Researcher: The target is a RelE/StbE-family type II toxin-antitoxin mRNA interferase toxin from a Candidatus Levybacteria bacterium. The site mixes greasy and charged side chains on strands with polar loops nearby, so a nanobody has to cover the hydrocarbon without stranding charges or hydrogen-bonding groups.

The target sequence is: MNQRRKDEFEIVLPSSGKGKRELELLHRRRKRQVEKALSKLRNNPTDYTVKGIEKINEHNLGEYTIRVSKGDRIYYDVDRKNKRVLLLRAGKHDLYRLL

The starting nanobody is: QVQLQESGGGLVQAGGSLKLSCTASGLDKAIGPMGWFRQIARKKREFVASIRLFSGRTNYLDSVKGRFIISRDDAKNTLYLQMNSLKPEDTAVYYCAAGGSSGYTTDPSEYDYWGQGTQVTVSS

This is the structural model for those sequences.
Amino acid sequence: MNQRRKDEFEIVLPSSGKGKRELELLHRRRKRQVEKALSKLRNNPTDYTVKGIEKINEHNLGEYTIRVSKGDRIYYDVDRKNKRVLLLRAGKHDLYRLL
Amino acid sequence: QVQLQESGGGLVQAGGSLKLSCTASGLDKAIGPMGWFRQIARKKREFVASIRLFSGRTNYLDSVKGRFIISRDDAKNTLYLQMNSLKPEDTAVYYCAAGGSSGYTTDPSEYDYWGQGTQVTVSS
């Protein structure tokens, strides 16, 4: 029963730039917590019943954010048509405080 | 491999409209944003508008909000900038840009690919 359905979302990483660097650093610092967050995104990246997933009003950060740990978040866009999640950036919650 | 070609620039009277196009080849490698920047001679390139590919979310320079509309035709691999209510201060060379990190859409250093530019001149 491991991968029997095609309803999982594909995680897409940025190919270069600041967002890629931020995500790599967070993954190294919080490996298990990042992997747990990514598993939630593969399952349902827009499920507001999952603690830590929030829709963002500030467009430059992304459509959504998911909590990785206290103070750490991943910001992302969702392509529902093709079932993809583009990870955009990662960082402390204070990037979010501009709201 | 990625090539961007702008068109649609020209001379227009203040209050008029122009629609810029940017046709991309090889774009299937680009997963980051696309955007429009403009440059007056010897000044830094100024962000005008961007669109993120996955979400369709757009961002605009404050001074063009409500006047300019960025859009994309995925079937034609073409980015557009509809420019309405043009003012003399909109006079510039307009550049199309693509690629890089989609999270930092207003920073020209985050775009990998650039067109050659198209001149827009708005007479008073």

Modeller: All structures and binding effects here are computed predictions, not measurements. Numbering runs sequentially along each chain, with no antibody scheme. Initially, the binder's CDR2 lies against target D77, D79, R84 and L86, while CDR3 reaches target K18, E22 and R89.

Researcher: Take S to A at position 55. This CDR2 serine touches and hydrogen bonds to target D77. Is that bad news for binding?

Modeller: Yes, predicted binding suffers, and no reliable pose emerges. Alanine lacks the hydroxyl, so the starting arrangement may depend on that hydrogen bond.

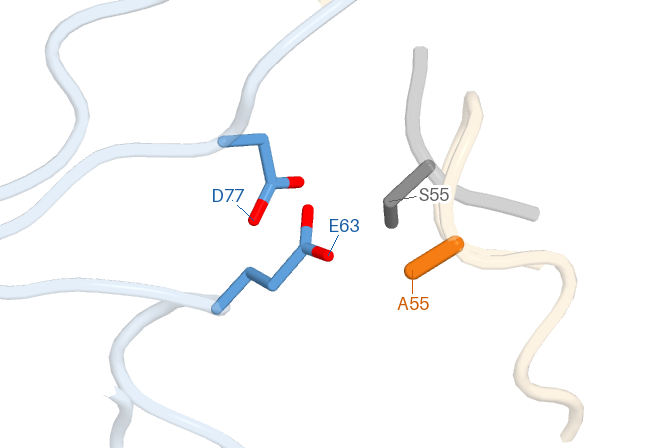
S to A at position 55 near target E63 and D77, with the old side chain gray, the new one orange and target residues blue. In every panel, a dashed line is a polar contact in that particular model; the text goes by what most predictions agree on, which may be fewer bonds.

Researcher: Does S to R at position 102 compromise binding? That CDR3 serine only grazes target L86 and L88.

Modeller: Yes, the prediction is worse, with no dependable placement. A long, charged side chain is probably a poor neighbour for leucines.

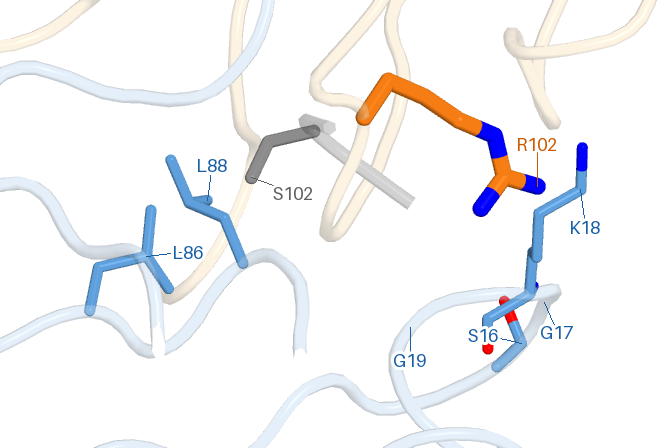
S to R at position 102, with target S16, K18, L86 and L88.

Researcher: In CDR2, F54 rests against target D77, D79, R84 and L86. Does F to W at position 54 make a weaker binder?

Modeller: Yes, it is predicted to be weaker. The pose is uncertain, so I can only suggest that the larger ring is hard to accommodate.

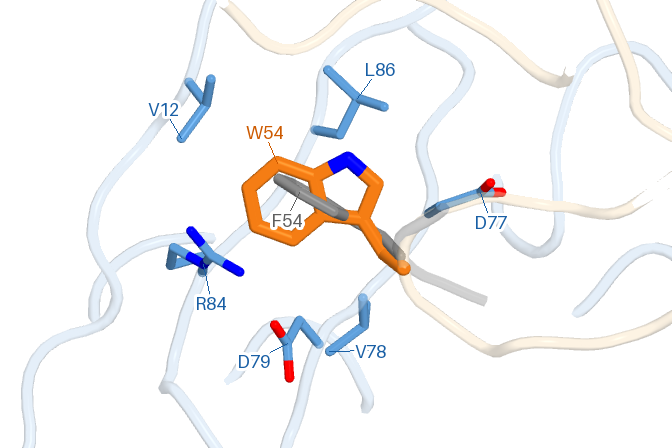
F to W at position 54, with target D77, D79, R84 and L86.

Researcher: Is S to D at position 101 an upgrade? This CDR3 serine brushes the target's S16 to G19 stretch and L88.

Modeller: No, a predicted downgrade, without a settled pose. A carboxylate is costly to strip of water, and nearby target K18 apparently does not compensate.

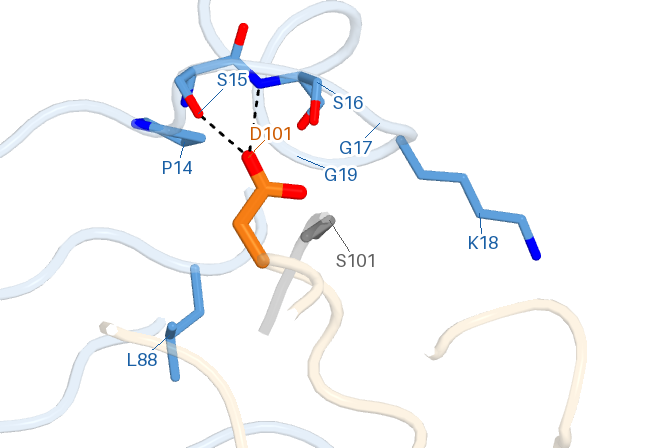
S to D at position 101, with target P14 through G19 and L88.

Researcher: One variant combines I to V at position 31, F to Y at 54, S to D at 55 and N to D at 59. In CDR1, I31 skims target V12 and L86. In CDR2, F54 and S55 have their starting contacts around target D77, and N59 skims target N60. How would you characterise the effect?

Modeller: Very unfavourable: predicted binding falls sharply, and no trustworthy pose remains. An aspartate beside target D77 could be repelled, but the substitutions cannot be judged separately.

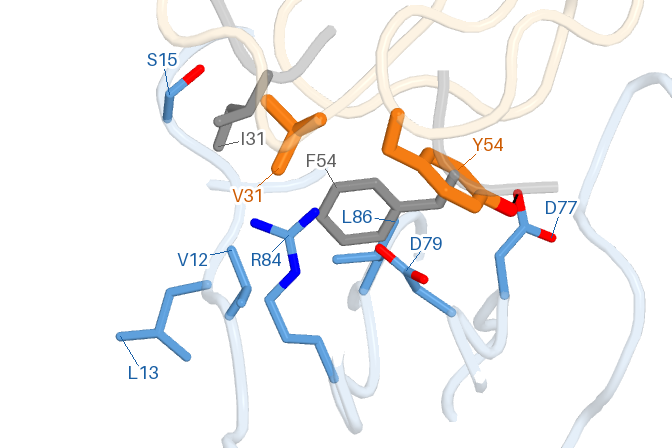
F to Y at position 54 and I to V at 31, with target V12, D77, D79, R84 and L86.

Researcher: With S to R at position 55, replacing the hydroxyl bonded to target D77, is the variant a poorer binder?

Modeller: Yes, poorer in the prediction, and its placement is unclear. Opposite charges alone do not guarantee a salt bridge; this pose may need a short hydrogen-bond donor.

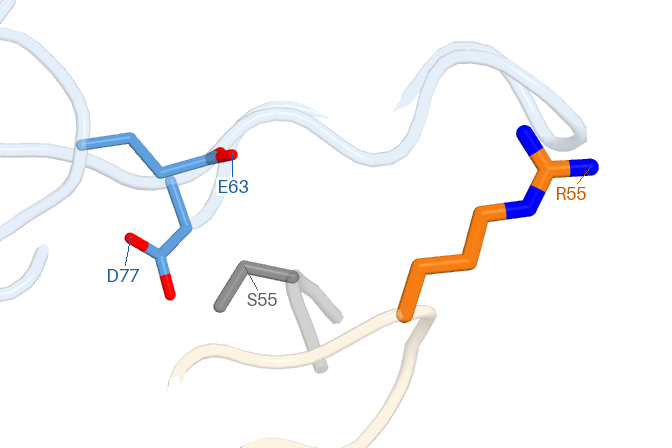
S to R at position 55, laid onto the earlier pose, with target E63 and D77.

Researcher: Is S to P at position 102, the serine just touching target L86 and L88, bad news?

Modeller: No, good news: predicted binding rises, making this the best design so far. Proline nestles against target V12, L13 and L86. The pose shifts, so binder S101 now hydrogen bonds to the side chain and backbone of target S15, while binder F54 leaves target R84. The compact nonpolar ring probably suits this patch, and may also stiffen CDR3.

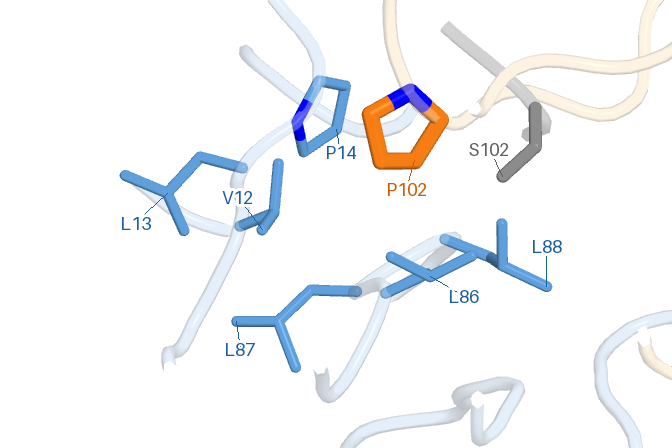
S to P at position 102, the old binder laid onto the new pose, with target V12, L13 and L86.

Researcher: Building on that proline, does Y to D at position 104 compromise binding? The CDR3 tyrosine now leans on target N60.

Modeller: Yes, the modelled binding declines. Aspartate only grazes target N60 and L99. Binder S55 loses its bond to target D77, and binder S101 and P102 lose packing on target S15 and L13 respectively. The ring may help steady this particular arrangement.

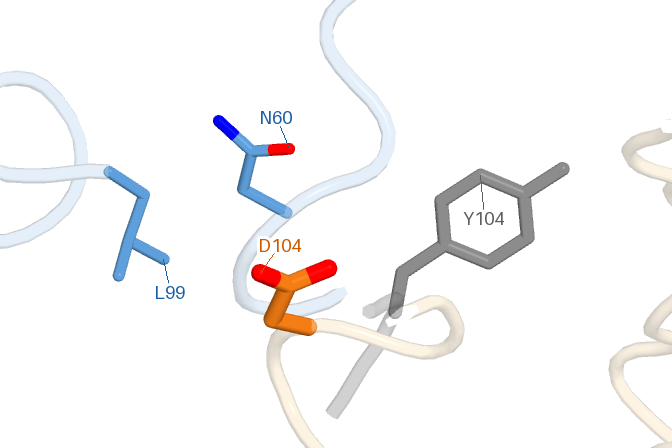
Y to D at position 104, the old binder laid onto the new pose, with target N60 and L99.

Researcher: Consider R to S at position 52, F to G at 54, S to F at 55 and Y to M at 104. In CDR2, R52 salt bridges to target D77, bonds to the N60 backbone and lies against L88. Binder F54 covers target D79 and L86, binder S55 meets target E63 and D77, and binder Y104 meets target N60. Is this a weaker binder?

Modeller: Yes, it is expected to be far weaker, with no credible pose. Much of CDR2's polar and nonpolar contact is removed at once, so no single substitution takes the blame.

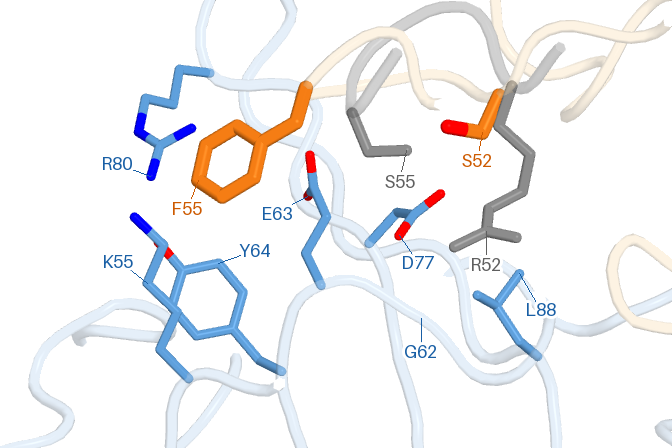
S to F at position 55 and R to S at 52, with target E63, D77 and L88.

Researcher: Binder S101 now sits against target P14 and S15, hydrogen bonding to the latter. Is S to D at position 101 an upgrade in this setting?

Modeller: No, a large predicted downgrade, again without a reliable pose. Aspartate cannot donate a hydrogen bond as the hydroxyl can, and it probably forces a charge into a snug spot.

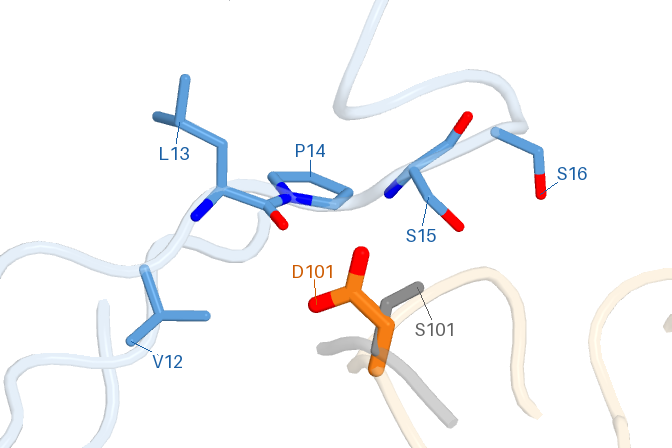
S to D at position 101, laid onto the earlier pose, with target P14, S15 and S16.

Researcher: Characterise A to S at position 30, F to V at 54, R to K at 57 and G to R at 99 together. A30 in CDR1 and G99 in CDR3 have no steady partners. F54 covers target D79 and L86, and R57 in CDR2 bonds to the target backbone at I56 and G62 and touches E63.

Modeller: Favourable: predicted binding improves, and all four substitutions join the proline in the best design so far. Binder S30 hydrogen bonds to target D79 and R84, and binder R99 to the side chain and backbone of target S16. The valine keeps the phenylalanine's partners, and the lysine rests on target H59.

Meanwhile, binder R52 switches its backbone bond from target N60 to H59, binder S55 loses its bond to target D77, and binder S101 leaves target P14. The new hydrogen bonds may outweigh those losses, but no substitution earns the credit alone.

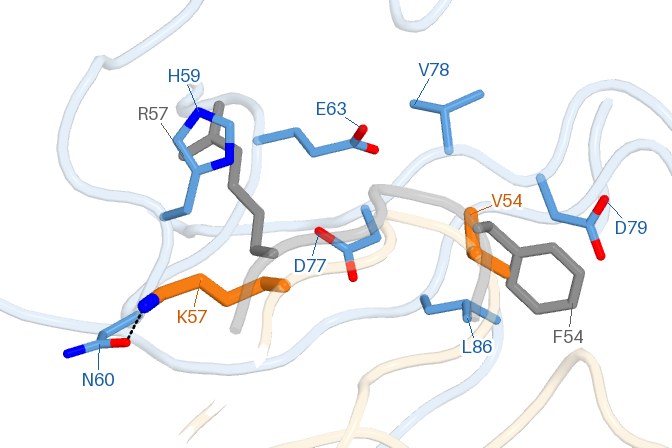
F to V at position 54 and R to K at 57, with target H59, E63, D79 and L86.

Researcher: Is the variant with S to G at position 101 a poorer binder? The serine still touches target S15 and bonds to its backbone.

Modeller: Yes, it is predicted to be poorer. Glycine makes no lasting contact. In CDR2, R52 and T58 bond to target N60 and S55 to target D77, while contacts with target H59 disappear. That rearrangement apparently cannot replace the serine's hold on the loop.

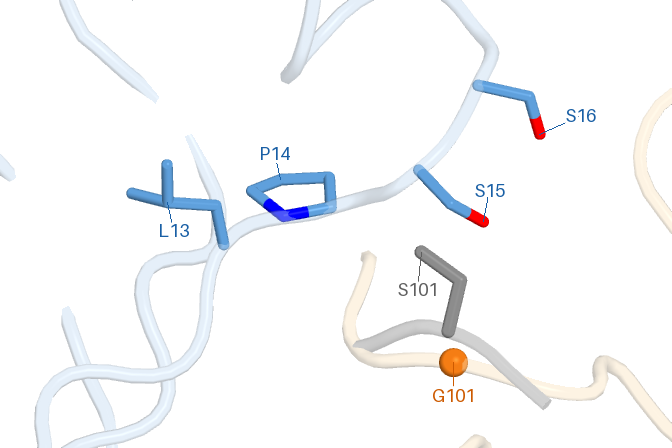
S to G at position 101, with target P14, S15 and S16.

Researcher: Is S to D at position 109 bad news? This CDR3 serine has no regular target partner.

Modeller: No, it's neutral news: predicted binding is about the same, and the serine stays. Aspartate finds no partner either, which probably explains the indifference, although binder P102 loses contact with target V12.

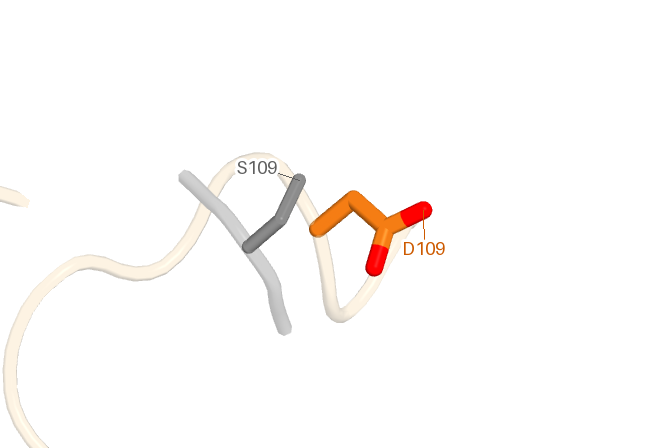
S to D at position 109, with no target residue close enough to draw.

Researcher: Does R to E at position 52 compromise binding? The arginine pairs with target D77, bonds to the H59 backbone and lies against L88.

Modeller: Yes, severely, according to the prediction. Glutamate puts a negative charge close to target D77, so repulsion probably replaces the salt bridge's attraction.

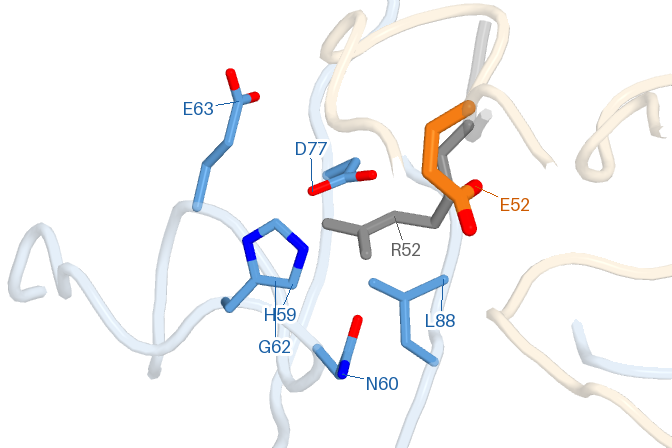
R to E at position 52, with target H59, D77 and L88.

Researcher: In the best design so far, Y104 has no steady target contact. Does Y to D at position 104 make it a weaker binder?

Modeller: No, a stronger one in the prediction, so the aspartate is carried forward. It only brushes target N60, and binder S101 regains target P14. Those contacts hardly explain the gain. The same substitution hurt when the tyrosine had a partner, which suggests that its effect depends on the rest of the design.

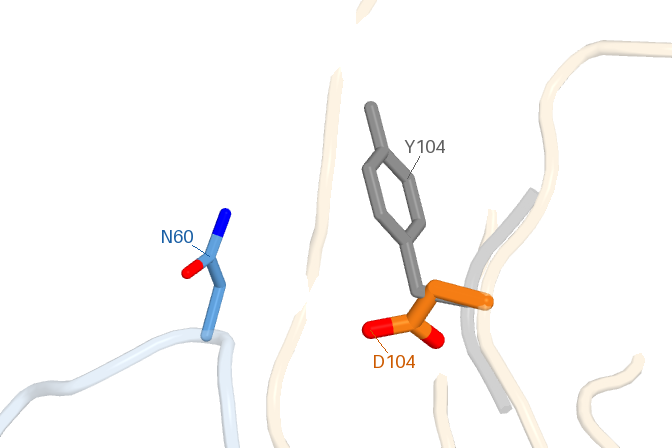
Y to D at position 104, with target N60.

Researcher: Is S to Y at position 101 an upgrade? The serine lies against target P14 and S15, bonding to the side chain and backbone of S15.

Modeller: No, a steep predicted downgrade. Tyrosine still touches target S15, but the hydrogen bonds vanish. Its hydroxyl probably sits too far from the binder's backbone to do the serine's job.

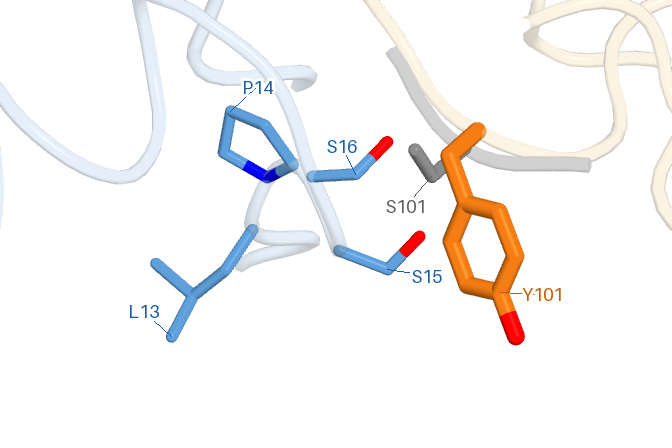
S to Y at position 101, with target P14, S15 and S16.

Researcher: How would you characterise R to N at position 52? The arginine currently engages target D77, L88 and the N60 backbone.

Modeller: Unfavourable: computed binding drops. Asparagine scarcely reaches target D77, while binder S55 and K57 lose target E63 and N60 respectively. The position seems to need arginine's length and positive charge.

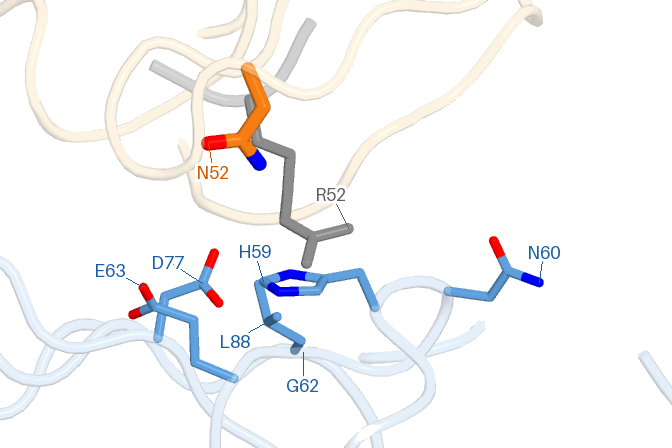
R to N at position 52, with target N60, D77 and L88.

Researcher: Is the variant with G to S at position 103 a poorer binder? This CDR3 glycine lightly touches target L88.

Modeller: Yes, the prediction is poorer. Serine makes the same faint contact, so the contacts offer no explanation. The loop may need glycine's backbone freedom beside the proline.

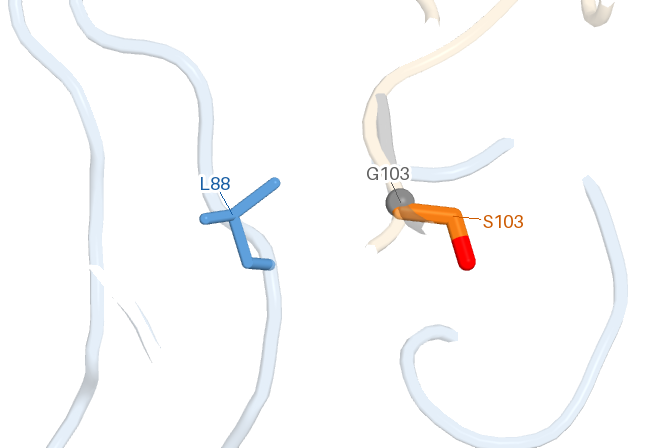
G to S at position 103, with target L88.

Researcher: Take R to Q at position 52, S to T at 55, R to G at 99 and S to M at 101. Binder R52 engages target N60, D77 and L88, and binder S55 touches target E63. Binder R99 bonds to target S16, and binder S101 holds target P14 and S15. Is that bad news?

Modeller: Yes, predicted binding suffers greatly, and no convincing pose is found. The side chains bonding to target D77, S15 and S16 all go together, which probably loosens both CDR2 and CDR3, though their shares cannot be separated.

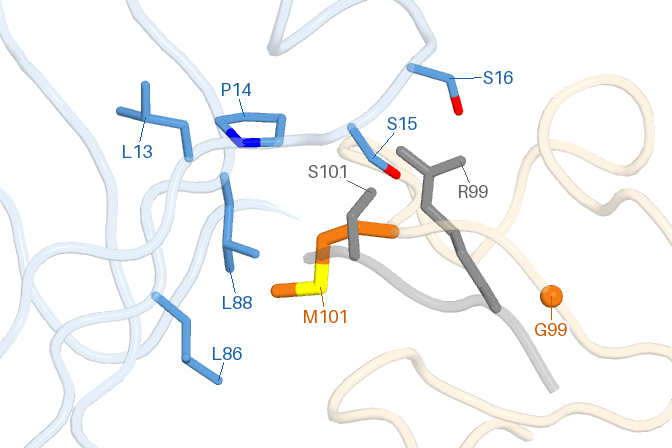
S to M at position 101 and R to G at 99, with target P14, S15 and S16.

Researcher: Which design comes out best overall?

Modeller: The one with A to S at position 30, F to V at 54, R to K at 57, G to R at 99, S to P at 102 and Y to D at 104. It is predicted to bind far better than the start, with a confidently modelled interface.

Its sequence is: QVQLQESGGGLVQAGGSLKLSCTASGLDKSIGPMGWFRQIARKKREFVASIRLVSGKTNYLDSVKGRFIISRDDAKNTLYLQMNSLKPEDTAVYYCAARGSPGDTTDPSEYDYWGQGTQVTVSS

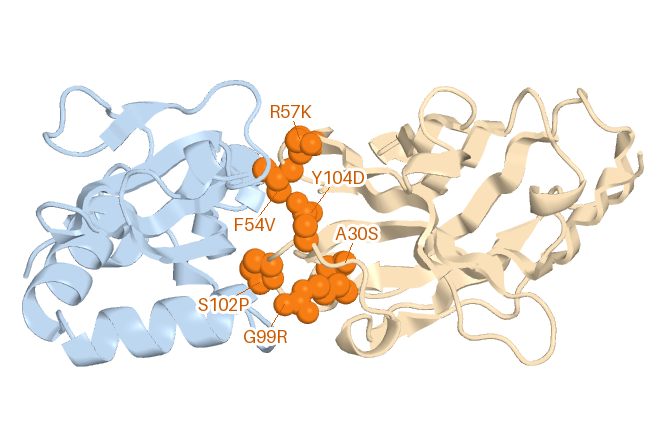
The whole final complex, target pale blue and binder pale orange, with side chains that differ from the start as orange spheres.

Researcher: So what does this target want from a binder?

Modeller: The predictions favor arginine at binder position 52, pairing with target D77 and reaching the N60 backbone and L88. They favor serine at 101, hydrogen bonding to target S15, and proline at 102 against target V12, L13 and L86. Binder I31 and V54 add nonpolar cover on target L86, binder R99 bonds to target S16, and binder S55 and K57 rest on target E63 and N60. The benefit of V54, K57, R99 and S30 is seen only as a group.

They disfavor an acidic or short residue at binder position 52, charge, bulk or glycine at 101, and arginine at 102. Glycine does better than serine at 103, and in the starting design tryptophan at 54 and alanine or arginine at 55 fare poorly. Aspartate at 104 is favored only in the later setting, where the tyrosine has no steady contact to lose.